# Fitting a helical minibinder to a Chitinophagaceae methyltransferase

The target is a methyltransferase from Chitinophagaceae, or possibly one domain of it. Its binding site is made mostly of loops and strands, where aromatic side chains lie beside charged ones.

Target sequence: MNTLITQDRLDALAALAKQAVQRVPDYSFVAEIGIYKGGSLKVLADALPDRKIVGFDTFEGLPKEHFTEGEVHQPGEFSDTSLEAVTEFVRHSDHVTLIKGLFPSTAEPYAECTFSFVHVDTDFYLSVKSCLEWFWPRLIPGGIMVFDDYDWPNCPGVKKALDEFGQPIHDTGAAYQAYIIKK

Starting binder, 63 residues: NDDDEEIIRRVRKIIYVLQEILARLRMRMQEMGAGEVSEEQKEAAEILKESIRALKRWLKERQ

The binder's first helix runs across target Tyr27, Phe29, Lys52, Pro109 and Tyr110, and both helices meet target Glu112. All structures and binding effects here are computed, with no experimental test behind them. Each candidate makes substitutions in the parent, meaning the best binder so far, and is compared with it.

## The first helix beside target Tyr27 and Lys52

The first candidate is R12K/Y16E/R24I/K56P. Binder Tyr16 lies against target Tyr27, Ser28, Phe29 and Lys52, hydrogen bonding to the Lys52 backbone. Arg12 and Arg24 graze target Tyr27 and Thr97 respectively, and second-helix Lys56 bonds to the target's Glu112 backbone. The candidate ranks lower. Lys12 settles against Tyr27, but Glu16 reaches only Tyr27 and Lys52, and both backbone bonds disappear. Losing the ring and putting proline in a helix are both plausible costs.

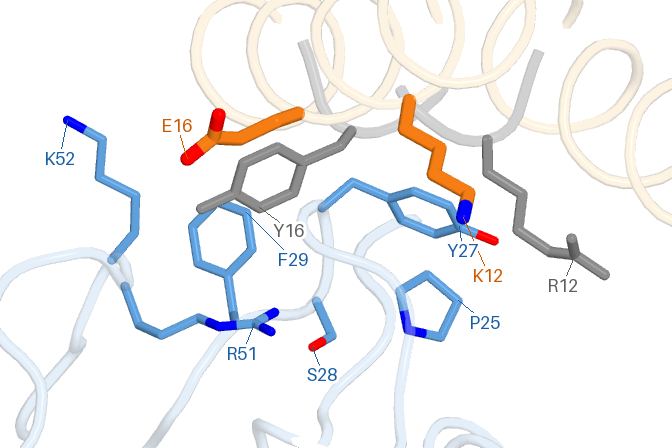
Y16E and R12K near target Tyr27, Phe29 and Lys52, with old side chains gray, new ones orange and target residues blue. In every panel, a dashed line is a polar contact in that particular model; the description keeps to bonds found in a majority of the models.

Y16F/L22M/K49R/R53V removes the hydroxyl from that same tyrosine and changes binder Leu22, Lys49 and Arg53, all neighbors of target Glu112. The predicted loss is large. Phe16 keeps the ring's contacts without the backbone bond, and Val53 gives up a salt bridge to Glu112. Either polar interaction could account for the drop.

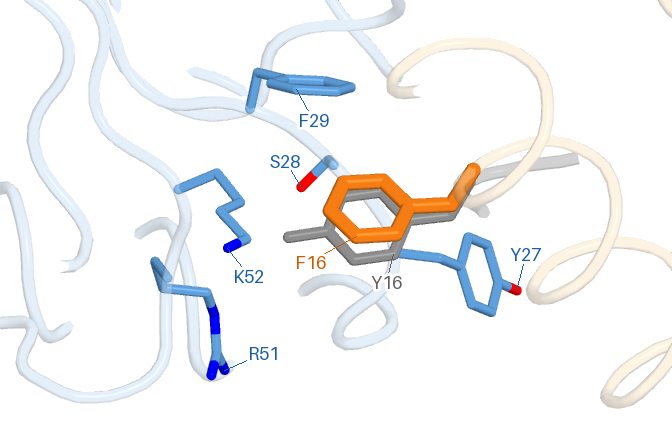
Y16F among target Tyr27, Ser28, Phe29 and Lys52.

In R12S/E20D/Q30V/A44R, binder Glu20 starts against target Phe29 and Lys52, Gln30 against Pro109 and Arg12 at the edge of Tyr27, while Ala44 has no steady contact. This candidate ranks higher and becomes the parent. Asp20 forms a salt bridge with Lys52, Ser12 stays peripheral, and neither Val30 nor Arg44 holds the target. The shorter acid may place its charge better, though its effect is not isolated.

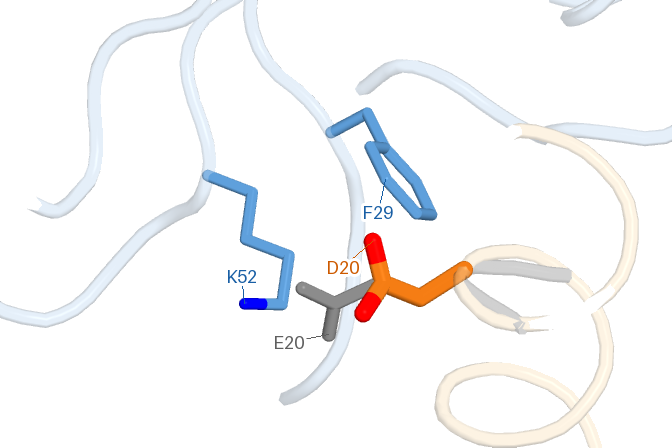
E20D beside target Phe29 and Lys52.

## Around target Tyr110 and Glu112

R9L/A23E changes binder Arg9, which brushes target Tyr27, and Ala23, whose methyl rests on target Tyr110. It is expected to reduce affinity sharply. Leu9 reaches target Pro25, and Glu23 bonds with Lys52 and Tyr110, but binder Asp20 and Met27 lose packing. The larger side chain at 23 may push its neighbors off the surface despite its own new bonds.

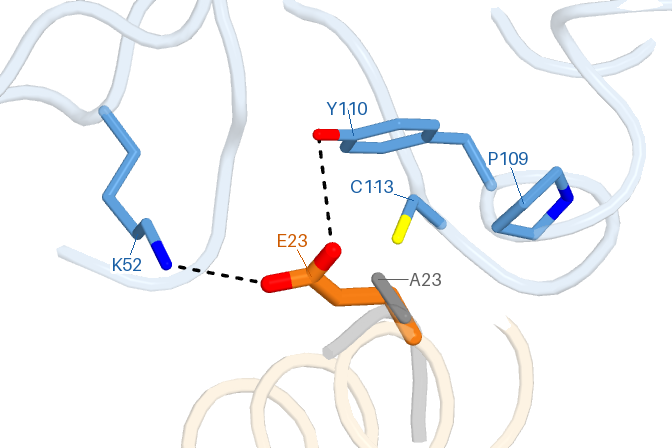
A23E near target Lys52 and Tyr110.

Next comes K13R/A23D/R26E/K49M, whose original residues touch target Tyr27, Tyr110, Pro109 and Glu112, in that order. It ranks far lower. The binder cannot be placed reliably, so there are no new contacts to interpret. Shielding Asp23 from water against an aromatic ring is one possible penalty.

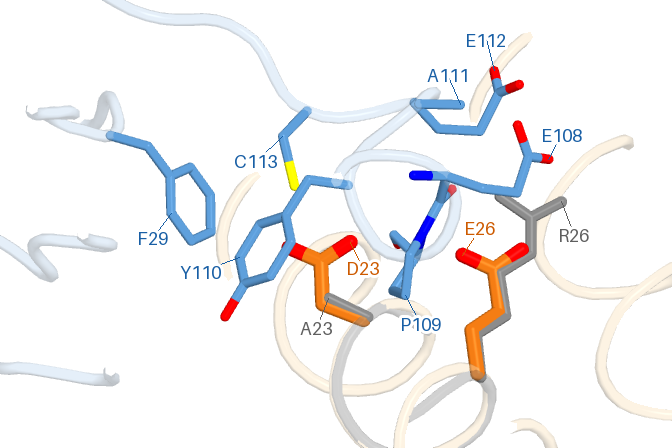
A23D and R26E laid onto the parent's pose, near target Pro109, Tyr110 and Glu112.

L22V/R24Q shortens binder Leu22, which leans on target Glu112, and neutralizes Arg24, which sits near the like charge of target Lys52. A large predicted loss follows. The repulsion is gone, but Val22 leaves Glu112 and only skims target Pro109. Valine's shorter reach and weaker preference for helices may both matter.

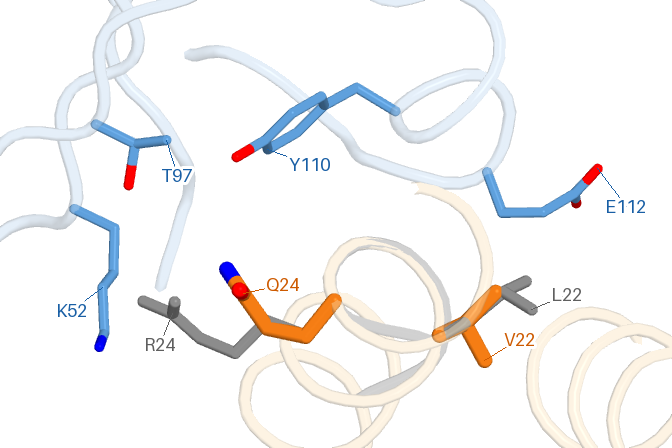
L22V and R24Q with target Lys52, Thr97, Tyr110 and Glu112.

On the second helix, I52Y/K56H replaces binder Ile52, which rests against target Glu112, and Lys56, which bonds to its backbone. The pair ranks much lower. Tyr52 hydrogen bonds to both the side chain and backbone of Glu112, while His56 makes no lasting contact. These contacts do not readily explain so large a drop.

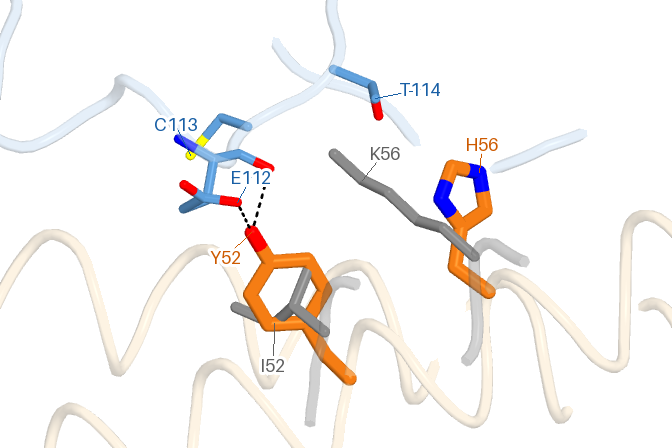
I52Y and K56H beside target Glu112, Cys113 and Thr114.

## The middle of the first helix, over target Phe29

S12L/Q19N/D20M/M27W includes binder Gln19, which nestles among target Phe29, Glu112 and Cys113 and bonds to the Glu112 backbone. Ser12 grazes target Tyr27, Asp20 pairs with Lys52, and Met27 covers Thr97, Pro109 and Tyr110. Predicted affinity falls steeply. Asn19 keeps the glutamine's partners and Leu12 and Trp27 find contacts, but the salt bridge disappears and binder Leu22 leaves Glu112. The missing charge pair or tryptophan's bulk may be responsible.

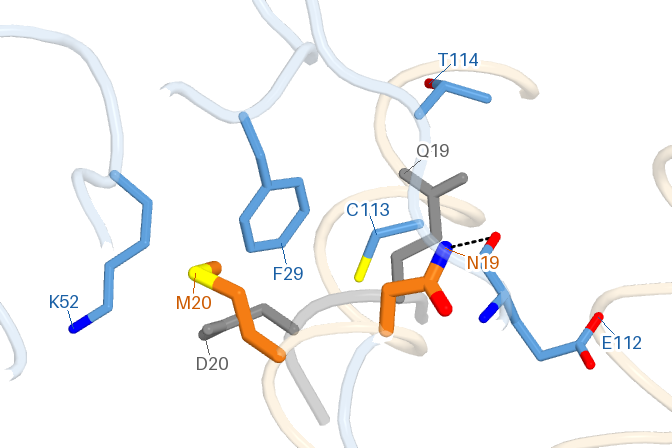
Q19N and D20M near target Phe29, Lys52 and Glu112.

D3M/Q19M/R26A/L55K alters the same glutamine, binder Arg26 over target Pro109, and Asp3 and Leu55, which lack steady target contacts. The result is a large predicted loss, with no dependable binding geometry. Methionine cannot donate glutamine's hydrogen bond, and Lys55 might disturb the binder's own fold.

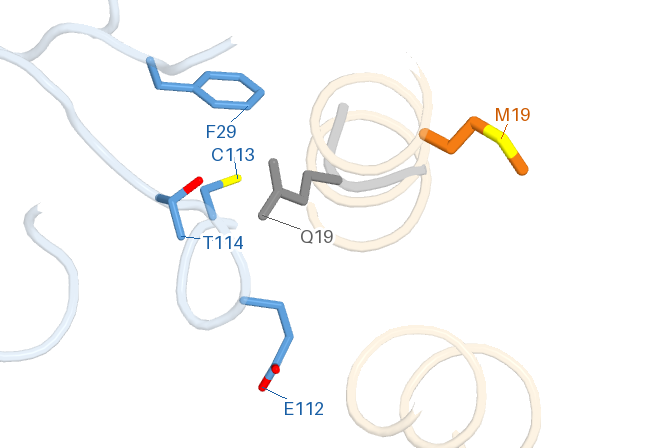
Q19M laid onto the parent's pose, beside target Phe29, Glu112 and Cys113.

Q19R/A23F enlarges both binder Gln19, between target Phe29 and Glu112, and Ala23, on target Tyr110. This candidate ranks far below the parent. Its placement is too uncertain to read contacts from, though crowding where the helix lies close to the target is a reasonable guess.

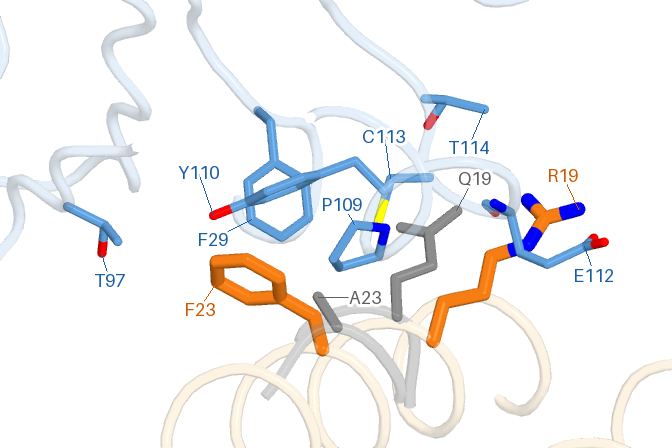
Q19R and A23F with target Phe29, Tyr110 and Glu112.

## Along the target's Pro109 loop and back to Tyr27

R24Q/R26K replaces the binder arginines near target Lys52 and on Pro109. The ranking is essentially unchanged, and the parent stays. Gln24 removes the like-charge pairing and Lys26 adds a salt bridge to target Glu108, perhaps too exposed to be worth much. Since R24Q is tolerated here, L22V looks the likelier cause of the loss with L22V/R24Q.

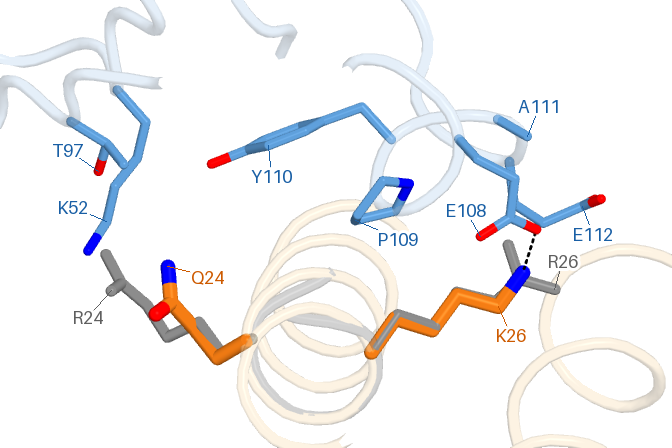
R26K and R24Q near target Lys52, Glu108 and Pro109.

D20E/A23N lengthens the binder acid paired with target Lys52 and puts an amide where Ala23 meets target Tyr110. It is expected to reduce affinity greatly, and no trustworthy complex emerges. The starting binder accommodates Glu20, so suspicion falls mainly on Asn23, another residue larger than alanine.

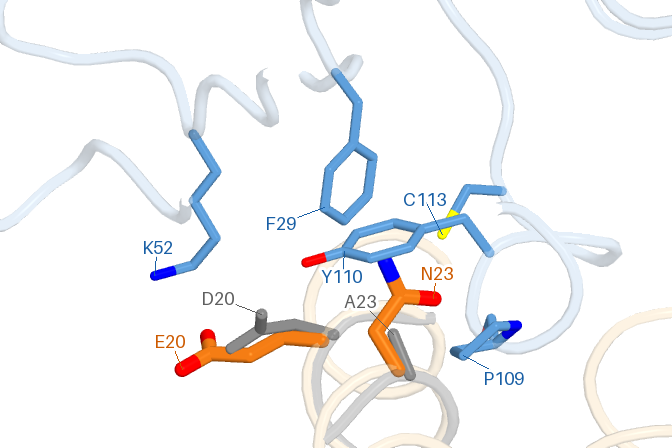
A23N and D20E laid onto the parent's pose, near target Phe29, Lys52 and Tyr110.

With K13P/L22G, the residues replaced are binder Lys13, on target Tyr27, and Leu22, on target Glu112. The candidate ranks lower. Both contacts vanish, and binder Gln19 trades Glu112 for backbone bonds to target Tyr27 and Thr114. Proline and glycine tend to destabilize helices, which may explain the rearrangement.

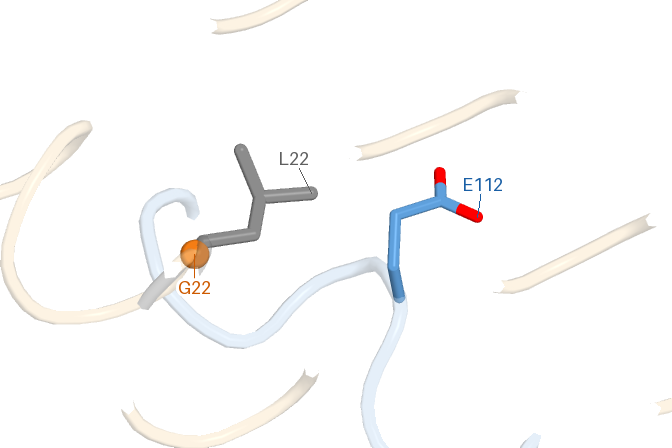
L22G beside target Glu112.

K13V/Q19W/L22N/K56R revisits those two positions along with binder Gln19 and Lys56, both bonded to the target's Glu112 backbone. A large loss is predicted. Val13 still touches Tyr27 and Arg56 adds a salt bridge, but Trp19 lacks the backbone bond, and binder positions 22, 49 and 52 come away from Glu112. The new charge pair apparently cannot replace that snug fit.

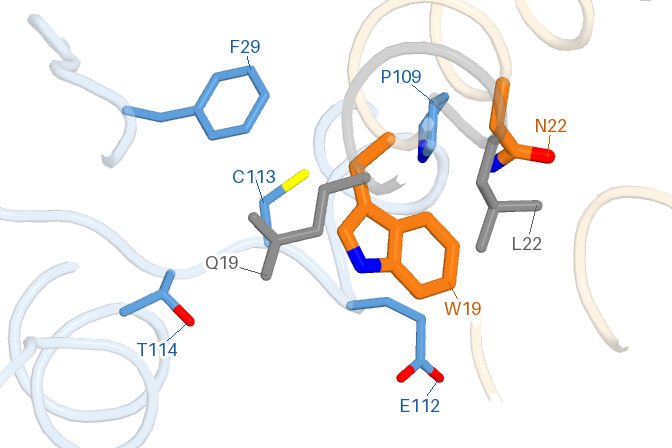
Q19W and L22N with target Phe29, Pro109 and Glu112.

R26L/K49L puts leucines in place of binder Arg26, on target Pro109, and Lys49, on target Glu112. The change is expected to reduce affinity. Both leucines keep those partners, and binder Lys56 gains a salt bridge to Glu112 as Ile52 loses contact with it. Removing positive charge beside an acidic stretch of the target may be the cost.

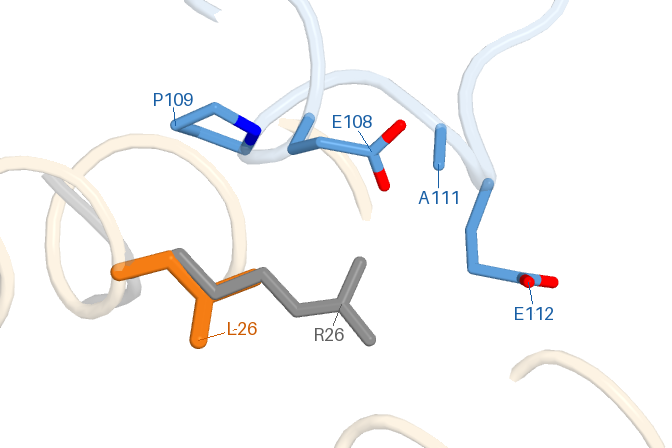
R26L near target Glu108, Pro109 and Glu112.

Y16N/R26K changes binder Tyr16, spanning target Tyr27, Ser28, Phe29 and Lys52, and Arg26 on Pro109. It ranks far lower. Asn16 bonds to the Tyr27 backbone but no longer reaches Ser28 or Lys52, and binder Gln19 and Leu22 lose packing against Glu112. With R26K tolerated earlier, the missing tyrosine is the probable cause.

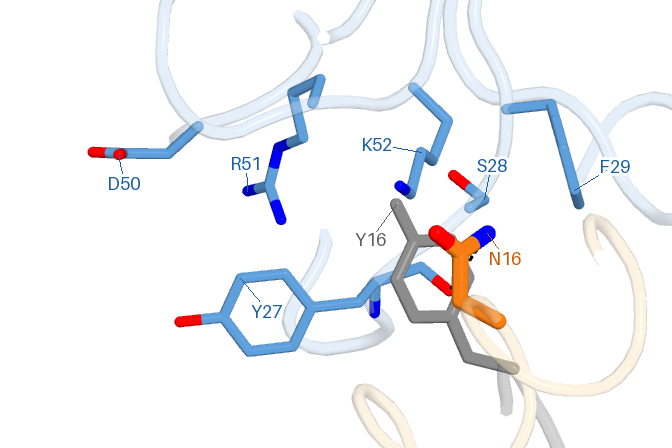
Y16N among target Tyr27, Ser28, Phe29 and Lys52.

M27L/K56L puts leucines in place of binder Met27, over target Thr97, Pro109 and Tyr110, and Lys56, bonded to the target's Glu112 backbone. This brings a predicted gain, and the candidate becomes the parent. Leu27 sits against target Ile99, Pro109 and Tyr110, while Leu56 exchanges the bond for contact with target Thr114. Better nonpolar packing seems likely, though neither substitution is tested alone.

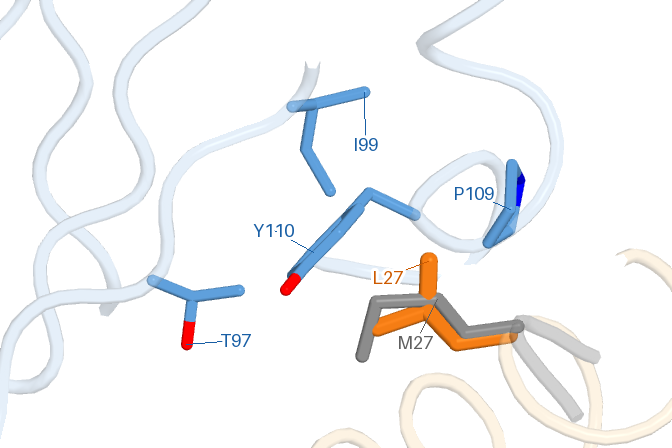
M27L with target Thr97, Ile99, Pro109 and Tyr110.

K13I/R26V swaps binder Lys13, on target Tyr27, and Arg26, on target Pro109, for β-branched residues. It ranks lower than the new parent. Both contacts persist and Val26 also meets target Glu108, so the contacts offer no clear explanation. Lost positive charge or a less stable helix could contribute.

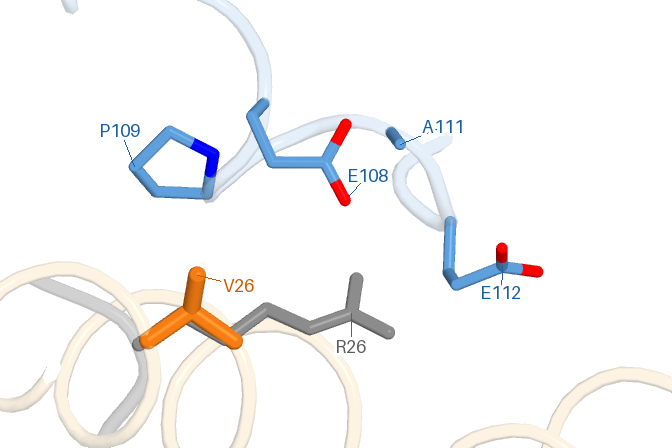
R26V beside target Glu108 and Pro109.

## The interface as a whole

The best design carries R12S/E20D/Q30V/A44R plus M27L/K56L. It ranks higher than the starting binder, and its interface is predicted with confidence.

Final sequence: NDDDEEIIRRVSKIIYVLQDILARLRLRMVEMGAGEVSEEQKERAEILKESIRALLRWLKERQ

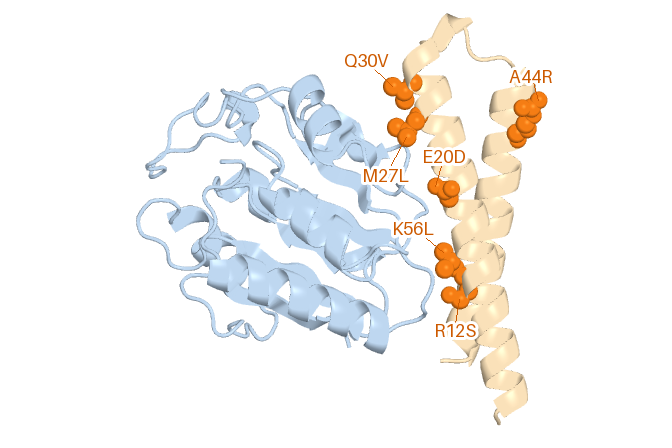
The final complex, with the target pale blue, the binder pale orange and side chains that differ from the start as orange spheres.

The predictions favor a closely seated first helix. On the binder, that means tyrosine at 16 for ring packing and a bond to the target's Lys52 backbone, glutamine at 19 to bond with the Glu112 backbone and Thr114, and aspartate at 20 to pair with Lys52. Alanine at 23 suits the close approach to target Tyr110, and leucine at 27 suits the adjoining nonpolar patch.

Around target Glu112, the favored arrangement is packing from binder Leu22, Lys49 and Ile52 plus a salt bridge from Arg53, with Leu56 against target Thr114. Long, positive side chains appear to suit binder positions 13 and 26.

The predictions argue against enlarging position 23, replacing Tyr16 or Gln19, shortening Leu22, or putting proline or glycine in the helices. Because every candidate combines substitutions, these preferences are inferences, but added hydrogen bonds and salt bridges repeatedly fail to improve predicted affinity when nearby packing is lost.